# Substitutions in a minibinder against a plant disease resistance domain

The target was a disease resistance N-terminal domain-containing protein from the Asteraceae, the daisy family. The sequence used here may represent a single domain of the full protein.

Target sequence: MAELVLSALLPVLFEKLASATLKSIARNKGIDAKIKKWQRSLIQIQGVLTYASHKEITNQSVKRWLNDLQHLAYDIDDVLDDLATEAMHREFIRESKAITNKT

The site was mostly helical. It offered a long stretch of leucine, isoleucine, valine and aromatic side chains, interspersed with polar and charged ones. The starting design, a minibinder of 91 residues, lay against it mainly through its second and third helices.

Starting sequence: SAEEVDEELEEEHEELEEEMDEAMEEPNPDAEAFKELLLNTLKDFMEIIKALGEEELEIKKKAAKIFKVLKKVFLIYFQAFLFFIKVKNNN

Predicted complex (target, then binder):
């Protein structure tokens, strides 16, 4: 039970945090490599926690952690949506400025 | 300002370490190793955000909000880990 919840919730959080928005920002030299390293660390964290939870543990503490994590996941969703919109807008403006020098 | 965001990130990172140390009642090598993994992972994210400058301040502020949420997530992960190894050690 607990391991199933932890293994499902962590990948969702990982995908949100590794969004194309952060990759677009990080394409400025050296940052893209740091994001990939960071993504691998998140996978390692998931593996450690999943292994530690392999024992049968079903109780009130797990329910509380699940509720808190779900709430935080919604908060992250909202911020990531705002961030994706802002990053695409900035990229579009940069491309427009690069083109305007052709008159 | 971008400098103010960076200072907040440093404070949040230090707070997480303090909270993890408070949660860990007794020294445990596995708990110490997981603590360091979580702290180093959050630090890597902090370094990504620090690479954003004043021209990218609105994006930087939003990423800092994500950082603060991730700090809370990692504290929950650490508390869960401590609970899992405590059940193991009571045998």
């Amino acid at each position: 039970m607990a391991e199933l919840v932890l293994s499902a919730l962590l990948p969702v959080l990982f995908e949100k945090l590794a969004s194309a928005t952060l990759k677009s920002i990080a394409r400025n030299k050296g940052i893209d490599a740091k994001i990939k390293k960071w993504q691998r660390s998140l996978i390692q964290i998931q593996g450690v926690l999943t292994y530690a939870s392999h024992k049968e543990i079903t109780n009130q503490s797990v329910k509380r952690w699940l509720n808190d994590l779900q709430h935080l996941a919604y908060d992250i969703d909202d911020v990531l949506d705002d961030l994706a919109t802002e990053a695409m807008h900035r990229e579009f403006i940069r491309e427009s400025k690069a083109i305007t020098n052709k008159t | 300002s971008a400098e103010e965001v960076d200072e907040e990130l440093e404070e949040e990172h230090e707070e997480l370490e303090e909270e993890m140390d408070e949660a860990m009642e007794e020294p445990n090598p596995d708990a110490e190793a997981f603590k360091e993994l979580l702290l180093n992972t959050l630090k890597d994210f902090m370094e990504i955000i620090k690479a954003l400058g004043e021209e990218e301040l609105e994006i930087k502020k939003k990423a800092a909000k994500i950082f603060k949420v991730l700090k809370k997530v990692f504290l929950i992960y650490f508390q869960a880990f401590l609970f899992f190894i405590k059940v193991k050690n009571n045998n």

All structures and binding effects described here came from computation, and none was measured. A script chose each substitution and applied it to the running best, the most favorably predicted design up to that point, which also served as the comparison.

Trial 1. The substitution p.Thr41Lys altered the binder's second helix, where the threonine made a backbone hydrogen bond to target Trp38 and nestled against target Ser41, Leu42 and Ile45. Predicted affinity for the target worsened, and the starting design was kept. The variant could not be placed on the target with confidence, so its contacts were unknown. A long, charged lysine probably fitted poorly into a snug, partly hydrophobic space.

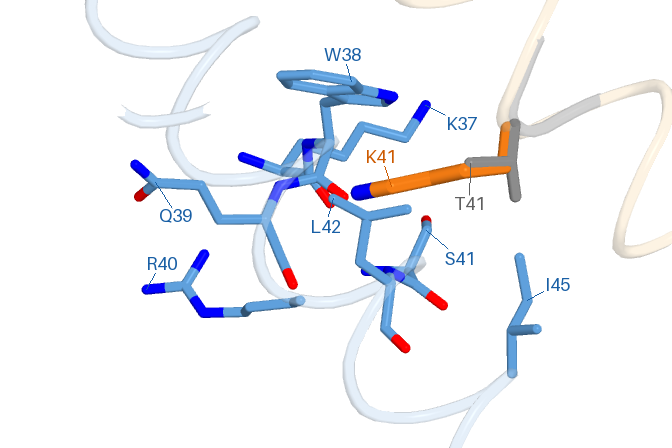
The p.Thr41Lys variant laid onto the earlier design's pose near target Trp38, Ser41, Leu42 and Ile45, with the old side chain gray, the new one orange and target residues blue. Throughout, dashed lines are the polar contacts of just the one model drawn; only those that persist from model to model count as bonds in the text.

Trial 2. In the binder's third helix, p.Glu58Arg reversed the charge of a residue that only grazed target Glu86. Carrying it, the binder was predicted to attach about as firmly as before, and the substitution was not retained. The arginine formed a salt bridge with target Glu86, and binder Glu56 gained another with target Lys29. Such pairs may add little when water competes for both charges.

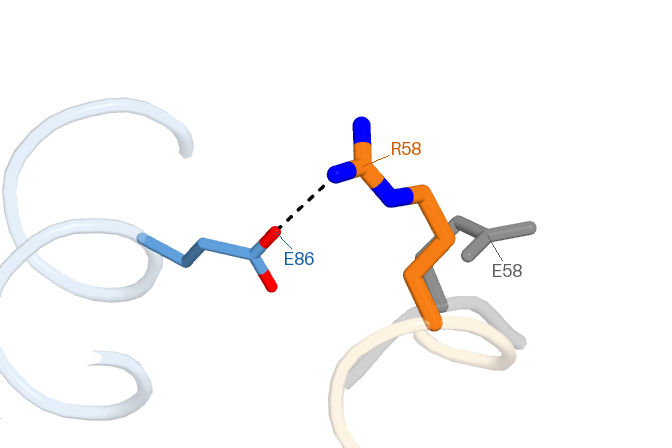
The site of p.Glu58Arg, shown with target Glu86.

Trial 3. Another charge reversal, p.Glu47Arg, replaced a glutamate in the binder's second helix that had marginal contact with target Lys34. The variant showed reduced predicted binding and was set aside. No reliable pose emerged to explain the loss. One plausible reading was that the glutamate had offered a useful attraction to the lysine even without close packing, whereas arginine brought like charges together.

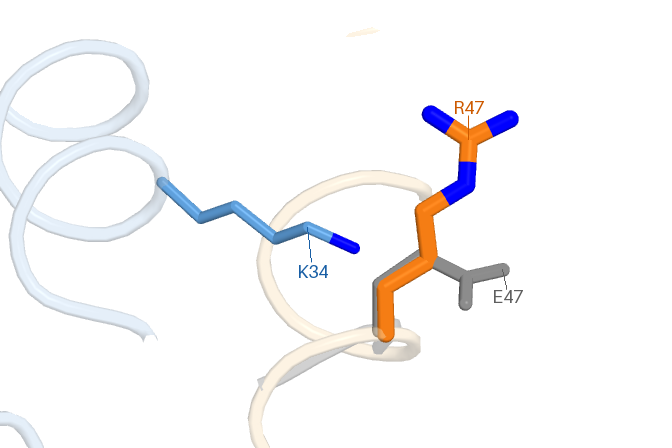
A close view of p.Glu47Arg and target Lys34.

Trial 4. With p.Thr41Glu, an acid replaced the binder threonine that sat among target Trp38, Ser41, Leu42 and Ile45. Binding was expected to fall, so the threonine stayed. The position of the variant on the target was again uncertain. Since lysine and glutamate both fared poorly here, the trouble probably lay in the extra length or in burying a charge of either sign.

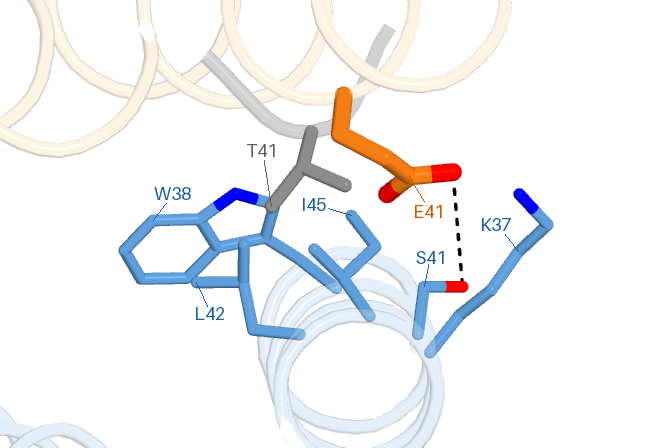
The p.Thr41Glu substitution with target Lys37, Trp38, Ser41, Leu42 and Ile45.

Trial 5. The substitution p.Ile59Glu changed a residue of the binder's third helix that rested against target Ile25, Leu83 and Arg90. The result was a predicted loss of affinity, and the isoleucine was kept. No trustworthy model of the complex was obtained. Although glutamate could in principle pair with the target arginine, placing a carboxylate beside hydrophobic side chains probably cost more than any such pairing could repay.

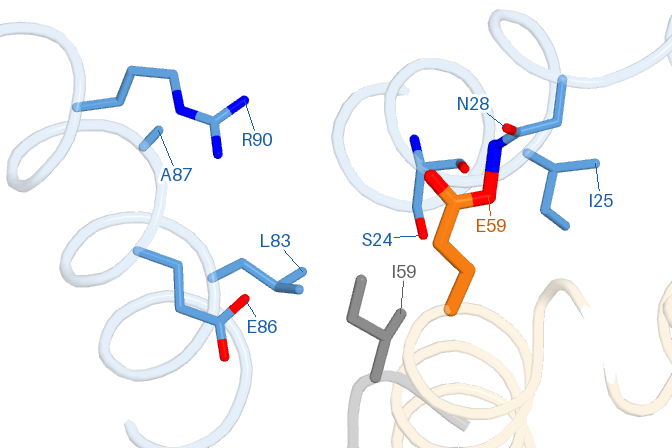
The surroundings of p.Ile59Glu, including target Ile25, Leu83, Glu86 and Arg90.

Trial 6. In the loop between the binder's second and third helices, p.Glu55Trp replaced a glutamate that just brushed target Arg90. Modelled affinity was roughly maintained, and the running best did not change. The tryptophan lay against that arginine, a common partnership for aromatic rings. The contact may have been too exposed, or the loop too mobile, for it to count for much.

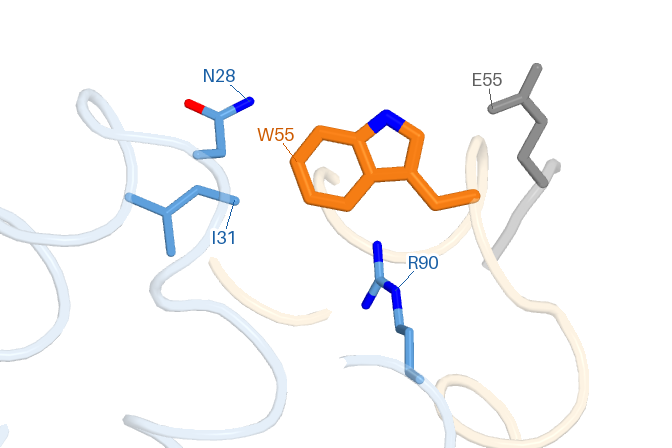
The p.Glu55Trp substitution with target Asn28, Ile31 and Arg90.

Trial 7. The substitution p.Ala63Phe enlarged a residue in the binder's third helix that had no consistent contact with the target. With it, the binder was predicted to attach far more firmly, and this variant became the running best. The ring packed against target Thr21, Ser24, Ile25 and Leu83. Nearby contacts shifted too: binder Ile48 reached target Ile25 and binder Ile66 reached target Leu17, while binder Ile59 let go of target Ile25 and Arg90. The likely explanation was that phenylalanine filled a hollow between target helices that alanine had left empty.

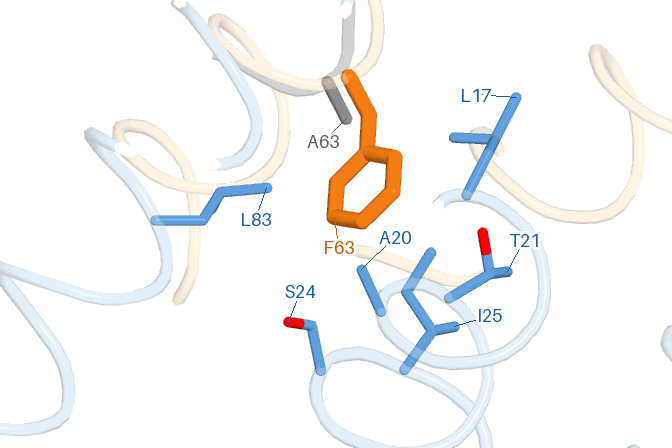
The site of p.Ala63Phe among target Leu17, Ala20, Thr21, Ser24, Ile25 and Leu83.

Trial 8. Toward the far end of the binder's third helix, p.Phe83Tyr added a hydroxyl to a ring that touched target Asn59, Val62 and Trp65. The variant showed essentially unchanged predicted binding and was not carried forward. Tyrosine preserved the packing and added a hydrogen bond to target Asn59. That bond probably did little more than replace those the same groups could make with water.

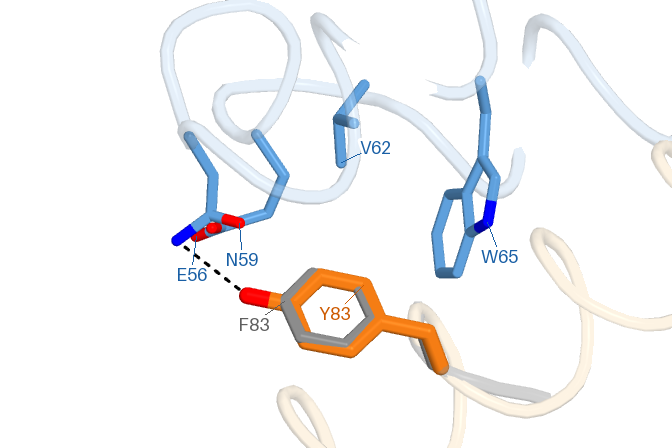
A close view of p.Phe83Tyr with target Glu56, Asn59, Val62 and Trp65.

Trial 9. At the same binder position, p.Phe83Leu exchanged the ring lying against target Asn59, Val62 and Trp65 for a smaller, branched side chain. Binding was expected to fall, and phenylalanine remained. Of those partners the leucine kept only Trp65, and neighboring binder Phe84 lost its contact with target Glu56. Taken with the tyrosine result, this suggested that the position needed the reach and breadth of an aromatic ring.

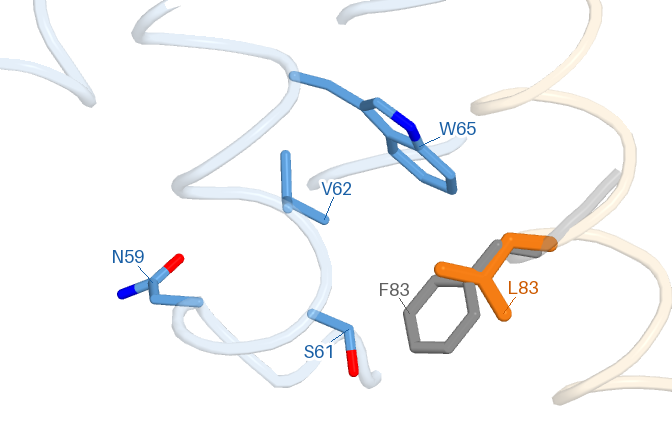
The p.Phe83Leu substitution with target Asn59, Ser61, Val62 and Trp65.

Trial 10. The substitution p.Val69Ala trimmed a residue in the binder's third helix that met target Leu72, Asp75 and Ile76. Predicted affinity came out about level, and the running best kept its valine. Alanine touched only target Ile76, while elsewhere binder Glu47 gained a salt bridge with target Lys34. Either the lost packing was worth little or the new pairing offset it.

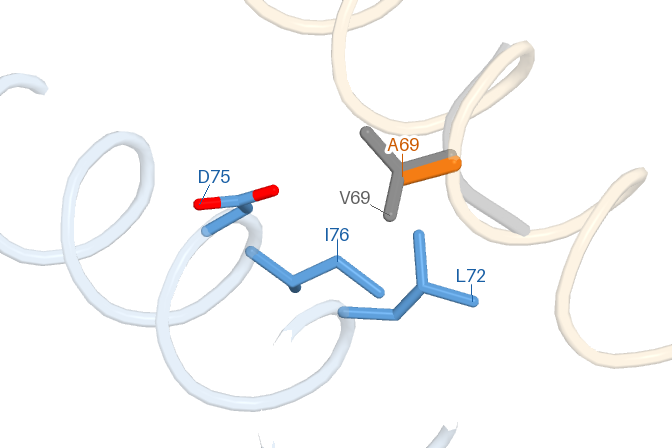
The site of p.Val69Ala beside target Leu72, Asp75 and Ile76.

Trial 11. One helical turn along, p.Val73Leu lengthened a binder side chain that leaned on target Leu69 and Leu72. Computed affinity worsened, so the substitution was dropped. Leucine touched the same target residues as valine, and the contacts therefore did not explain the result. Its different branching may have made for an awkward fit.

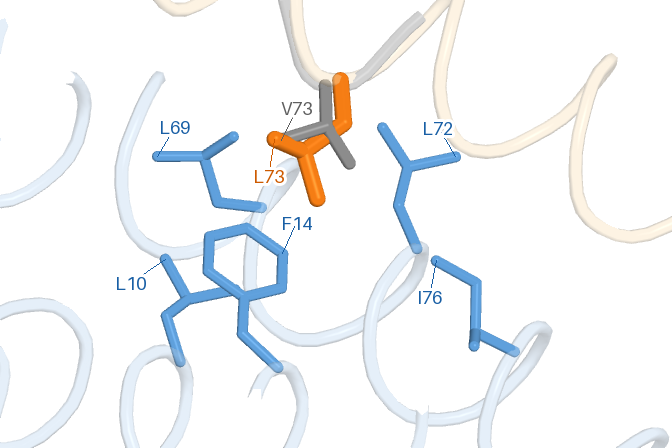
The p.Val73Leu substitution among target Leu10, Phe14, Leu69, Leu72 and Ile76.

Trial 12. With p.Val73Phe, an aromatic ring replaced the same binder valine next to target Leu69 and Leu72. The binder was predicted to attach more firmly, and the variant became the running best, now carrying both Phe63 and Phe73. The ring kept the old partners and also reached target Leu10. Among other shifts, binder Tyr77 gained hydrogen bonds to the backbone of target Ile45 and Gln46, binder Glu47 paired with target Lys34, and binder Phe74 lost touch with target Leu42. Given the leucine result, added bulk alone was an unlikely cause, and the flat ring probably entered space that a branched side chain could not use.

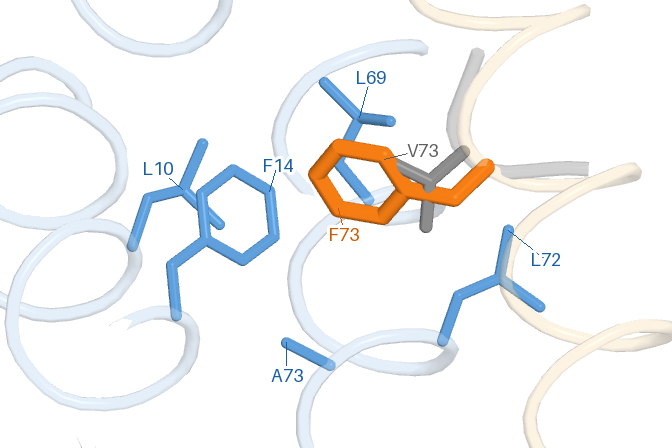
A close view of p.Val73Phe with target Leu10, Phe14, Leu69, Leu72 and Ala73.

Trial 13. The substitution p.Lys62His replaced a lysine in the binder's third helix that formed a salt bridge with target Asp82 and lay against target Leu83. The variant showed much the same predicted binding and was not adopted. Histidine made no salt bridge but packed against target Val79, Asp82, Leu83 and Glu86, and binder Ile59 gained contact with target Leu83. Broader packing by a side chain that was still polar may have made up for the lost charge pair.

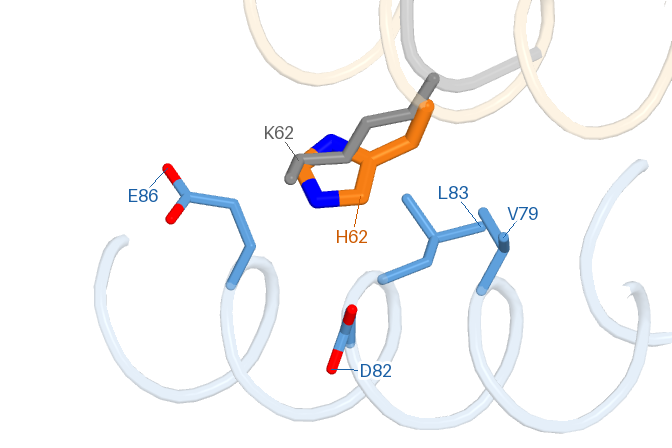
The site of p.Lys62His with target Val79, Asp82, Leu83 and Glu86.

Trial 14. In the binder's second helix, p.Ile48Leu moved the branch point of a side chain seated among target Ile25, Lys34, Ile35 and Trp38. Binding was expected to fall, and isoleucine was retained. Leucine held on to only target Ile35 and Trp38. The binder's salt bridges to target Lys29, Lys34 and Asp82 also disappeared, although binder Glu56 found a new partner in target Arg27. Because the two residues are isomers, the loss pointed to shape as the important property here.

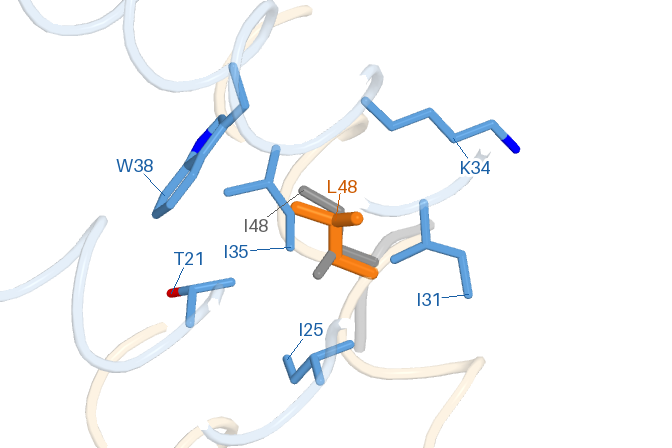
The p.Ile48Leu substitution near target Ile25, Ile31, Lys34, Ile35 and Trp38.

Trial 15. The substitution p.Phe63Ala restored the binder's original alanine in place of the ring that contacted target Thr21, Ser24, Ile25 and Leu83. A large predicted loss of affinity followed, and the running best stood. Alanine made no lasting contact with the target, and binder Thr41 lost its hydrogen bond to target Ser41. Binder Ile59 picked up target Leu83 and Arg90, apparently without compensating. The reversal supported the idea that filling this hollow still mattered with binder Phe73 present.

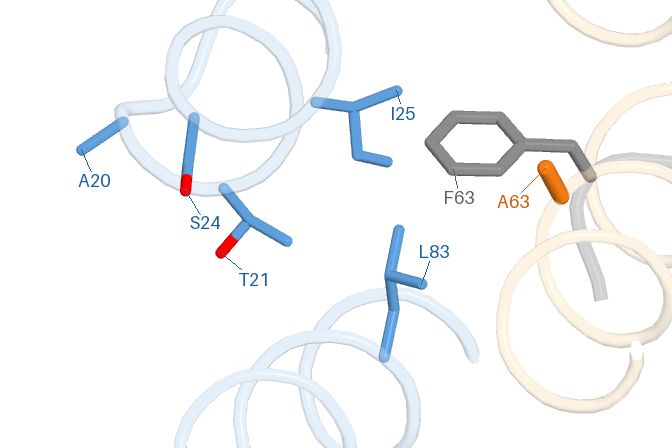
A close view of p.Phe63Ala with target Ala20, Thr21, Ser24, Ile25 and Leu83.

Trial 16. With p.Lys62Leu, a hydrophobic side chain replaced the binder lysine that paired with target Asp82 and touched target Leu83. Predicted affinity worsened, and the lysine stayed. Leucine packed against target Val79, Asp82, Leu83 and Glu86, just as histidine had, so the identity of its partners could not explain the difference. Polarity was a likelier reason, since lysine and histidine can both hydrogen bond to acidic groups, while leucine screens them from water and offers nothing in return.

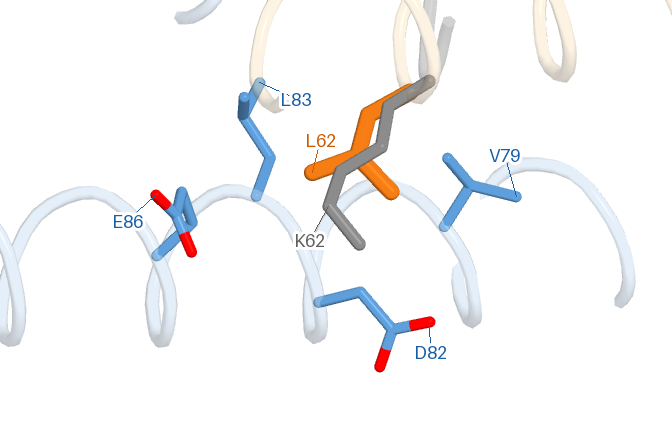
The p.Lys62Leu substitution beside target Val79, Asp82, Leu83 and Glu86.

Trial 17. The substitution p.Phe63Glu put an acid where the binder's ring met target Thr21, Ser24, Ile25 and Leu83. Carrying it, the binder was predicted to attach far less firmly, and the variant was discarded. The glutamate made only glancing contact with target Leu83. Farther away, binder Thr41 lost its hydrogen bond to target Ser41 and its packing against target Leu42. A carboxylate was probably too costly to bury in this largely nonpolar hollow.

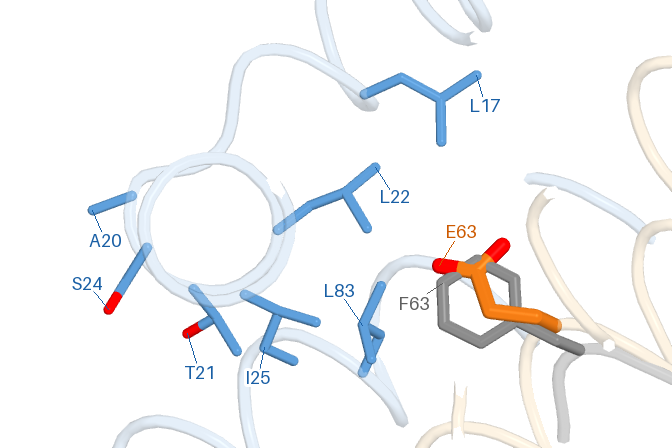
The site of p.Phe63Glu among target Leu17, Thr21, Ser24, Ile25 and Leu83.

Trial 18. With p.Phe63Val, a compact hydrophobic residue took over from the binder ring lying against target Thr21, Ser24, Ile25 and Leu83. The variant showed greatly reduced predicted binding, and phenylalanine was kept. Valine still touched target Ile25 and Leu83 but fell short of Thr21 and Ser24, and binder Lys62 lost its salt bridge with target Asp82. Alongside alanine and glutamate, it suggested that the position needed a side chain both nonpolar and large enough to span the hollow.

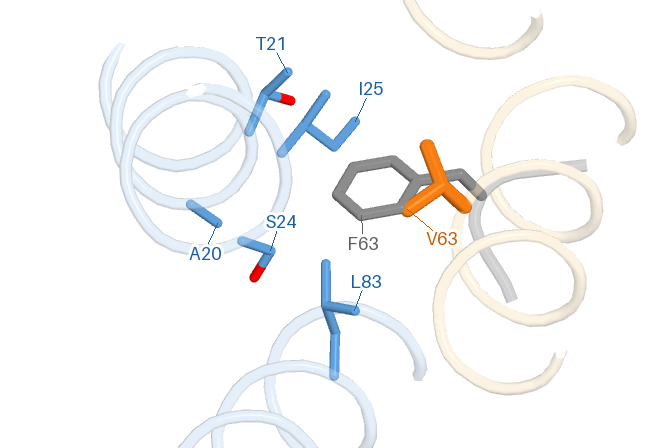
The p.Phe63Val substitution with target Ala20, Thr21, Ser24, Ile25 and Leu83.

The best design overall was the one from trial 12, p.Ala63Phe/p.Val73Phe. It was predicted to bind far better than the starting design, and its interface was modelled with confidence.

Final sequence: SAEEVDEELEEEHEELEEEMDEAMEEPNPDAEAFKELLLNTLKDFMEIIKALGEEELEIKKKFAKIFKVLKKFFLIYFQAFLFFIKVKNNN

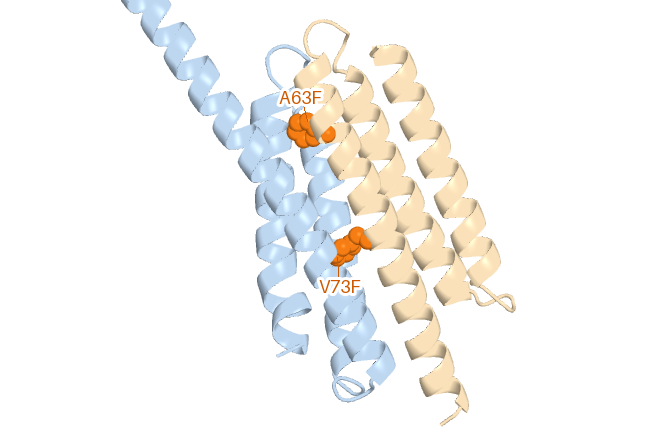
The whole final complex, with the target pale blue, the binder pale orange and the side chains of p.Ala63Phe/p.Val73Phe as orange spheres.

For this target, the predictions favored aromatic rings spaced along the binder's third helix. Binder Phe63 had the largest effect, bridging target Thr21, Ser24, Ile25 and Leu83. Binder Phe73 extended the interface to target Leu10, and either phenylalanine or tyrosine served at binder position 83, beside target Val62 and Trp65. Binder Ile66, Tyr77 and Phe84 also packed broadly in the final model, though no trial tested them.

On the binder's second helix, the predictions favored a compact threonine at position 41 and the particular shape of isoleucine at position 48, both next to target Trp38. Near charged parts of the target they preferred compatible polar residues: binder Glu47 opposite target Lys34, and lysine or histidine at binder position 62 opposite target Asp82.

The binder changes to avoid, by the same predictions, were a small or acidic residue at position 63, a long charged one at 41, glutamate at 59, arginine at 47, and leucine at 48, 62, 73 or 83. A new salt bridge at position 58, a loop contact at 55 and a hydrogen bond at 83 each left expected binding about where it was. The predicted gains came from aromatic side chains that reached farther into the target's hydrophobic surface.